# Side-chain recognition between a minibinder and SUS1

The target is the transcription and mRNA export factor SUS1 of *Meyerozyma guilliermondii*.

Target sequence: MSQDELDQIRAKIQDHLISSGNYELINKQLKLKLYENGWYDKVGQLATTELQQEDNKNLTFERLYAMVKPQAESMVPDEVRQEIMTRIREYLEDVIQ

Starting binder, 74 residues: MLSEEEIEEIPMALIEKRIKYLLIKVLSLVAVRQYGEHFTPEQIEELERMIEEGEEPGEEVIEMLRRILRRRRQ

Co-folded model of the target and the binder:
């Protein structure tokens, strides 16, 4: 399966999640769990620190994103990822069957 | 027909896409709060509302963030 075909399937699944209301529920749960784990505060502090450095006076938004992204993604607890993946997987199994 | 590998990959891609969006949202709010001094308090509140309420930042929001960070270089 090509990457383009996989991207199209992913988009159709996302549309299905949205129309069923599950996308909204999953997004709210992810947001809440990240908030409870302090992810927003940690990422915000990291970004603030990078923007305040003298070497970064000319930092574009795209560069800030690239600098922060790896650390921010690593700060997401594996248990949060797995919980949300399980909910999406359960939805997909119901729809496919 | 999706393979077992492709079925597991789809939920992973959806979560990572959502995490990217939330990251952009956080960075946008940091930029507005730290470097929005050239905007009125009403304009700052409107930008923050657009960022908070949107699922993904639109091109208008991204362009405003670019302007904010450009002004920081002055």
């Amino acid at each position: 399966m090509s990457q383009d075909e996989l991207d199209q399937i992913r988009a159709k699944i996302q549309d299905h999640l949205i129309s069923s209301g599950n996308y909204e529920l999953i997004n709210k749960q992810l947001k809440l769990k990240l908030y409870e784990n302090g992810w927003y505060d940690k990422v915000g502090q990291l970004a603030t620190t990078e923007l305040q450095q003298e070497d970064n006076k000319n930092l574009t938004f795209e560069r800030l994103y690239a600098m922060v992204k790896p650390q921010a993604e690593s700060m997401v607890p594996d248990e949060v990822r797995q919980e949300i993946m399980t909910r999406i997987r359960e939805y997909l199994e119901d729809v496919i069957q | 027909m999706l393979s077992e590998e492709e079925i597991e990959e789809i939920p992973m891609a959806l979560i990572e896409k959502r995490i990217k969006y939330l990251l952009i949202k956080v960075l946008s709010l940091v930029a507005v709060r730290q470097y929005g001094e050239h905007f009125t308090p009403e304009q700052i509140e409107e930008l923050e509302r657009m960022i908070e309420e949107g699922e993904e930042p639109g091109e208008e929001v991204i362009e405003m963030l670019r302007r904010i960070l450009r002004r920081r270089r002055q």

The site is largely helical. The binder's first helix runs from a nonpolar patch around target Met85 and Ile88, past Trp39 and Tyr65, to Leu51. Its third helix meets target Leu51, Phe61 and the intervening loop.

All structures and binding outcomes here are computed, not measured. Each candidate is compared with its parent sequence, the best design up to that point.

## 1. Glu8 to Arg, Ile15 to Leu

In the binder's first helix, Glu8 forms a salt bridge with target Arg89, and Ile15 rests against target Ile84, Met85 and Ile88. Versus the parent sequence, this candidate is predicted to be a slightly stronger binder, and both substitutions are kept.

Arg8 has no lasting partner, while Leu15 exchanges target Ile88 for Leu30 and Arg81. Leucine's different reach may offset the lost salt bridge, although the two effects are not separated.

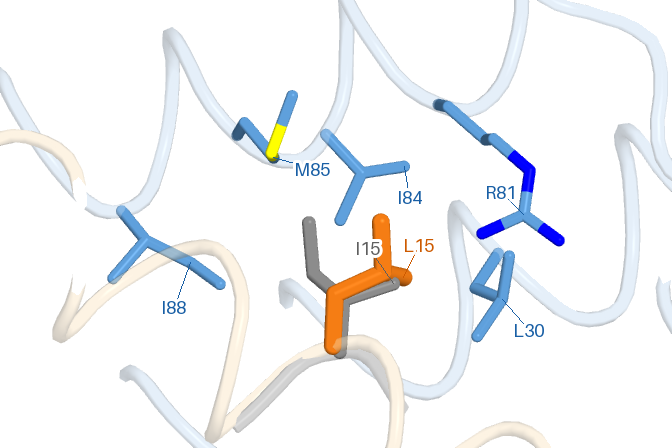
Ile15 (gray) to Leu (orange), with target Leu30, Arg81, Ile84, Met85 and Ile88 in blue. Each close-up shows one of several predicted models, with close polar atoms joined by dashes; the text follows the consensus of the predictions, so the two can differ.

## 2. Leu69 to Phe

Binder Leu69, in the third helix, touches target Leu51 and Phe61. The model returns slightly improved binding for phenylalanine, which is carried forward.

The ring keeps both partners and adds target Leu59, Thr60 and Leu64, probably filling this mostly nonpolar corner more fully.

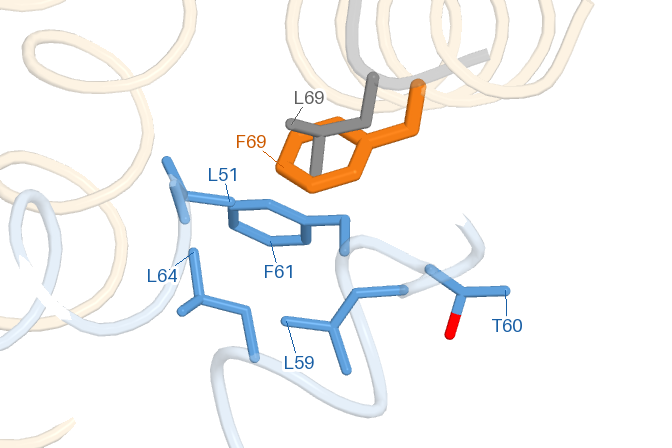
Leu69 to Phe, with target Leu51, Leu59, Thr60, Phe61 and Leu64.

## 3. Pro11 to Met, Ala13 to Glu

Early in the binder's first helix, Pro11 lies against target Met85, Ile88, Arg89 and Leu92, and Ala13 against target Arg10. The predicted hold is neither tighter nor looser, so the parent sequence stands.

Both replacements retain the same partners. Glu13 forms no salt bridge with target Arg10, so nearby opposite charges need not pair.

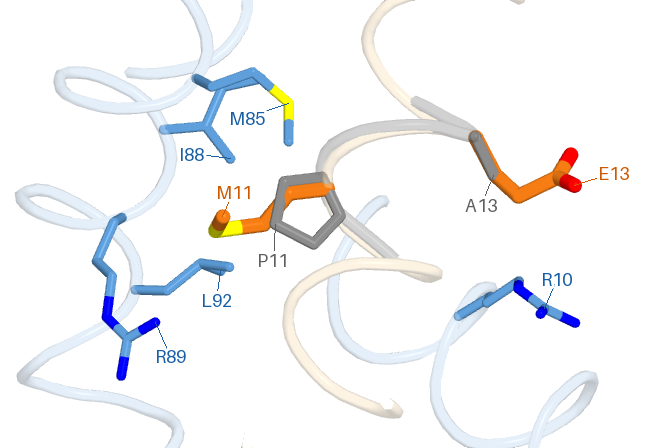
Pro11 to Met and Ala13 to Glu, with target Arg10, Met85, Ile88, Arg89 and Leu92.

## 4. Ile10 to Asp

Binder Ile10, in the first helix, contacts target Arg10, Ile13 and Leu92. The candidate roughly keeps its predicted affinity and is not adopted.

Asp10 makes no persistent contact. The binder's N-terminus finds new partners in target Tyr23, Glu24 and Tyr91, which may compensate for the lost nonpolar packing.

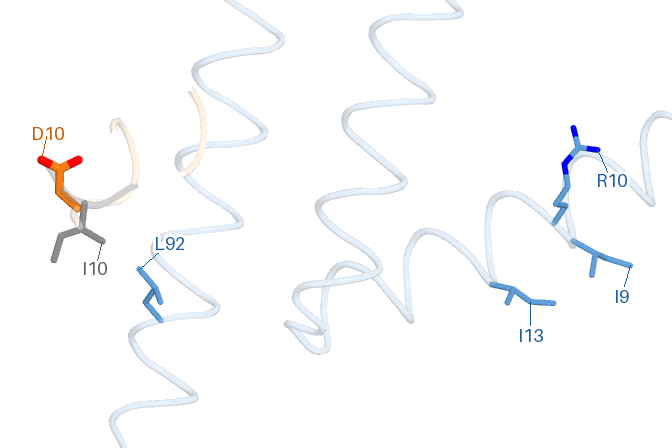
Ile10 to Asp, with target Ile9, Arg10, Ile13 and Leu92.

## 5. Pro11 to Ile, Lys17 to Pro, Tyr35 to Gly

Along the binder's first helix, Pro11 covers the target's Met85 patch, Lys17 hydrogen-bonds to target Gln14, and Tyr35 touches target Leu51. With all three replaced, the computed verdict is essentially no change, and the parent sequence stays.

Ile11 preserves proline's contacts, whereas Pro17 and Gly35 disengage. Proline and glycine usually destabilize helices, and the contacts do not clearly explain this tolerance.

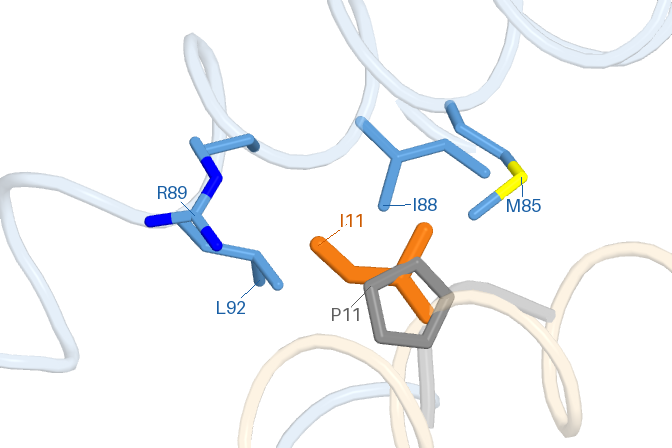
Pro11 to Ile, with target Met85, Ile88, Arg89 and Leu92.

## 6. Pro11 to Val, Val26 to Ser, Phe69 to Leu

Binder Pro11 and Phe69 occupy the patches already described, while first-helix Val26 meets target Tyr40 and Val43. The candidate is predicted to bind about as well as the parent sequence and is set aside.

Val11 loses target Leu92, Ser26 loses target Val43, and Leu69 retains only target Phe61. A new salt bridge from binder Glu4 to target Arg89 may partly balance these losses.

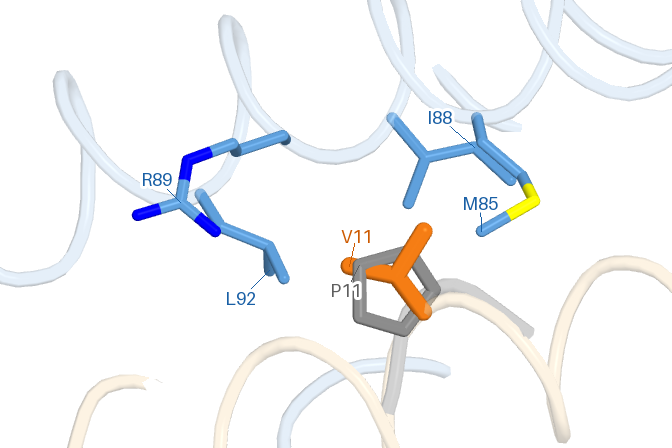
Pro11 to Val, with target Met85, Ile88, Arg89 and Leu92.

## 7. Arg8 to Glu, Leu23 to Ile, Leu65 to Ile

Binder Arg8 has no stable partner. Leu23, in the first helix, touches target Tyr65, Lys69 and Ala72; Leu65, in the third, touches target Phe61. Modelled binding improves, and all three substitutions are retained.

Glu8 restores the salt bridge to target Arg89, Ile23 additionally reaches target Trp39, and Ile65 stays on target Phe61. Charge complementarity and fuller packing may both contribute.

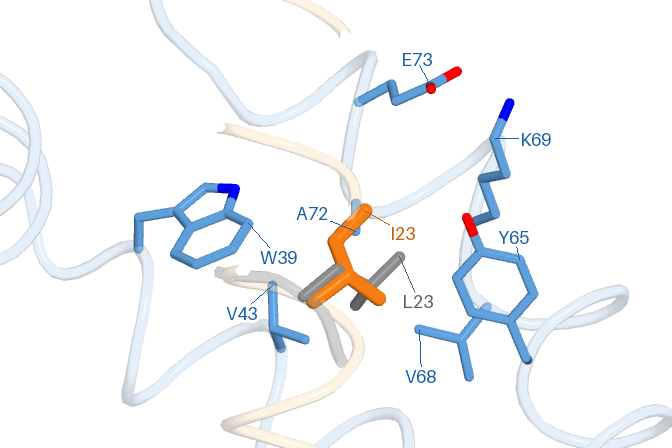
Leu23 to Ile, with target residues including Trp39, Tyr65, Lys69 and Ala72.

## 8. Leu15 to Trp, Glu16 to Asp

Binder Leu15 sits among target Leu30, Arg81, Ile84 and Met85. Neighboring Glu16 pairs with target Arg81 but lies near the like-charged Glu73. The expected grip is about the same, and neither substitution is kept.

Trp15 adds target Val76, which binder Ile19 gives up. The shorter Asp16 loses both the attraction and the repulsion, so gains and losses plausibly cancel.

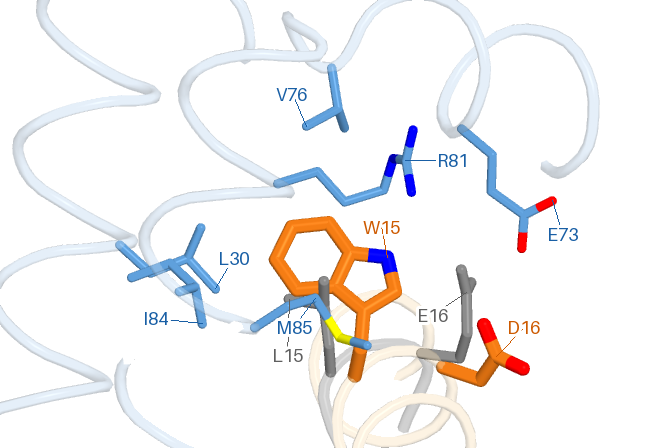
Leu15 to Trp and Glu16 to Asp, with target Leu30, Glu73, Val76, Arg81, Ile84 and Met85.

## 9. Ile23 to Leu, Phe69 to Leu

Binder Ile23 contacts target Trp39, Tyr65, Lys69 and Ala72; binder Phe69 contacts target Leu51, Thr60, Phe61 and Leu64. The candidate loses predicted affinity and is discarded.

Leu23 no longer reaches target Trp39, and Leu69 touches only target Phe61. Reduced packing is the likely cause. Since candidate 6 tolerates Leu69 alongside other substitutions, the ring's removal cannot safely take all the blame.

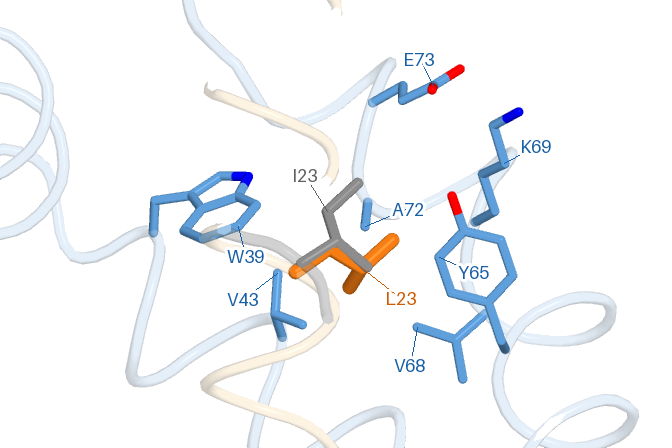
Ile23 to Leu, with target residues including Trp39, Tyr65, Lys69 and Ala72.

## 10. Lys20 to Trp, Ile65 to Leu

Lys20, in the binder's first helix, only grazes target Tyr65, and binder Ile65 rests on target Phe61. When both are replaced, the prediction is impaired binding, so the parent sequence remains.

Trp20 lies against target Tyr65 and hydrogen-bonds to it, and Leu65 keeps its partner, but binder Glu8 loses its salt bridge. That loss, the indole's bulk or leucine's shape could outweigh the added contact.

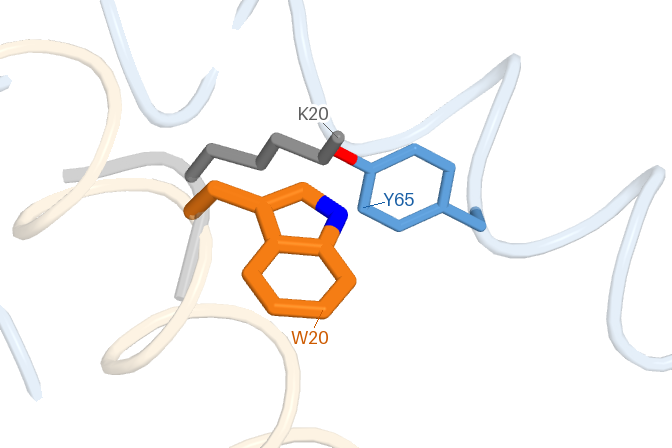
Lys20 to Trp, with target Tyr65.

## 11. Tyr21 to Asn, Ile24 to Leu

In the binder's first helix, Tyr21 has no lasting target contact, and Ile24 meets target Phe61 and Tyr65. Against the parent sequence, this candidate is predicted to be the stronger binder, and both substitutions are adopted.

Asn21 remains unengaged and Leu24 keeps both aromatic partners. Binder Lys20 gains a backbone hydrogen bond to target Tyr65 and contact with target Lys69, suggesting that the helix settles differently, through either substitution or both.

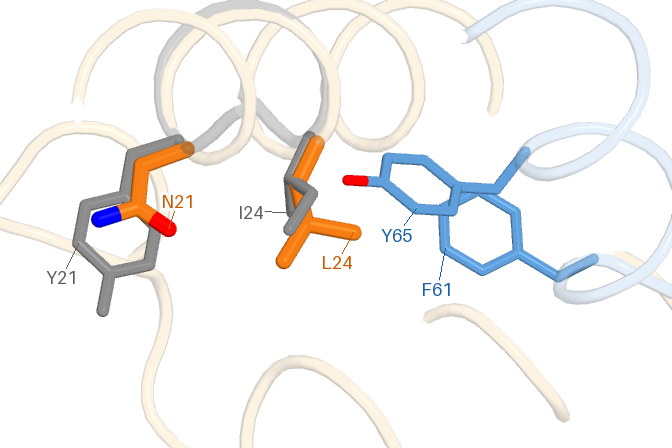
Ile24 to Leu and Tyr21 to Asn, with target Phe61 and Tyr65.

## 12. Arg67 to Glu

Binder Arg67, in the third helix, makes no sustained contact with the target. The model reports essentially unaltered binding, and the parent sequence is retained.

Glu67 is equally unengaged, which probably explains why reversing the charge matters little.

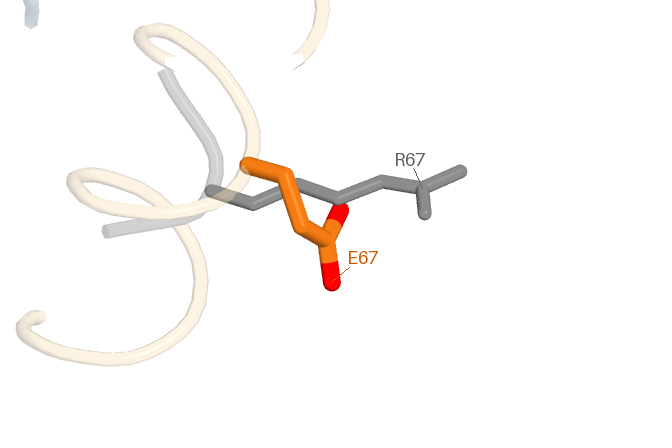
Arg67 to Glu, with no target residue near enough to draw.

## 13. Val32 to Leu, Ile44 to Leu

Binder Val32 and Ile44, in the first and second helices, both lack regular target partners. The computed hold neither tightens nor loosens appreciably, and the candidate is dropped.

Neither leucine engages the target, consistent with conservative exchanges outside the interface.

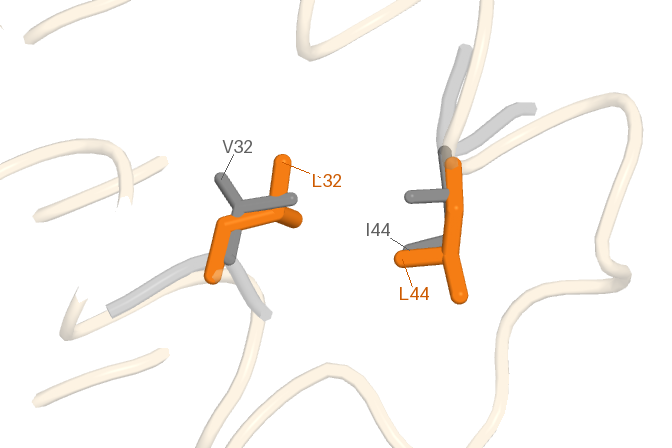
Val32 to Leu and Ile44 to Leu, with no target residue near enough to draw.

## 14. Ile62 to Leu, Arg67 to Glu

Neither Ile62 nor Arg67, both in the binder's third helix, consistently touches the target. The candidate gains predicted affinity, and both substitutions are kept.

Leu62 just brushes target Phe61, Glu67 stays free, and binder Arg72 gains packing against target Leu51 and a hydrogen bond to its backbone. Because Glu67 alone is neutral in candidate 12, Leu62 is the likelier cause, perhaps by adjusting the helix, though the two may cooperate.

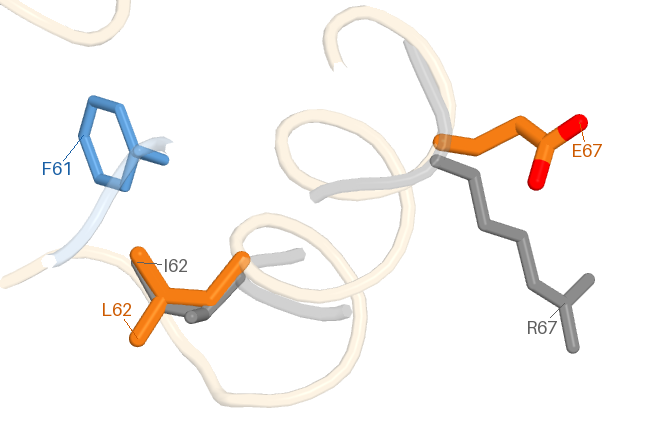
Ile62 to Leu and Arg67 to Glu, with target Phe61.

## What SUS1 wants from a binder

Candidate 14 is the best design overall and is predicted to bind far better than the start. It carries Leu15, Asn21, Ile23, Leu24, Leu62, Ile65, Glu67 and Phe69.

Final sequence: MLSEEEIEEIPMALLEKRIKNLILKVLSLVAVRQYGEHFTPEQIEELERMIEEGEEPGEEVLEMIREIFRRRRQ

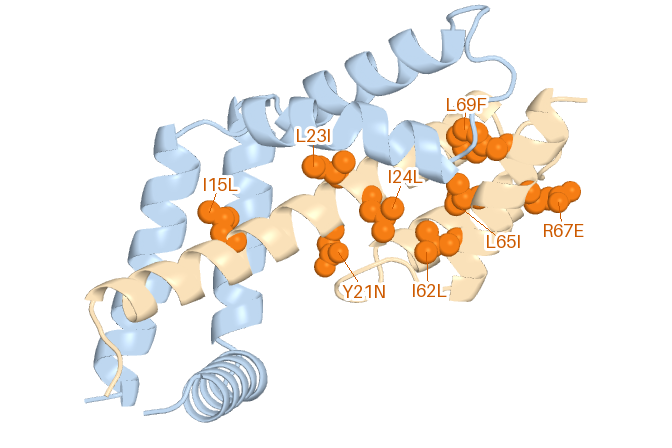
The final complex, with the target pale blue, the binder pale orange and side chains that differ from the start as orange spheres.

The predictions favor a long nonpolar face with well-matched side-chain shapes. On the first helix, this means leucine at 15 against target Leu30, Ile84 and Met85, isoleucine at 23 reaching target Trp39, and leucines at 24 and 27 against target Phe61 and Tyr65. On the third, aliphatic residues at 62 and 65 and an aromatic ring at 69 gather around target Phe61. Most of these preferences come from combined substitutions, and position 27 is never varied.

The favored design also pairs binder Glu8, Glu16 and Arg66 with target Arg89, Arg81 and Glu62, respectively. Binder position 11 accepts several nonpolar residues, and extra bulk there or at 15 shows no evident benefit. The predictions argue against returning both 23 and 69 to leucine, and against combining tryptophan at 20 with leucine at 65.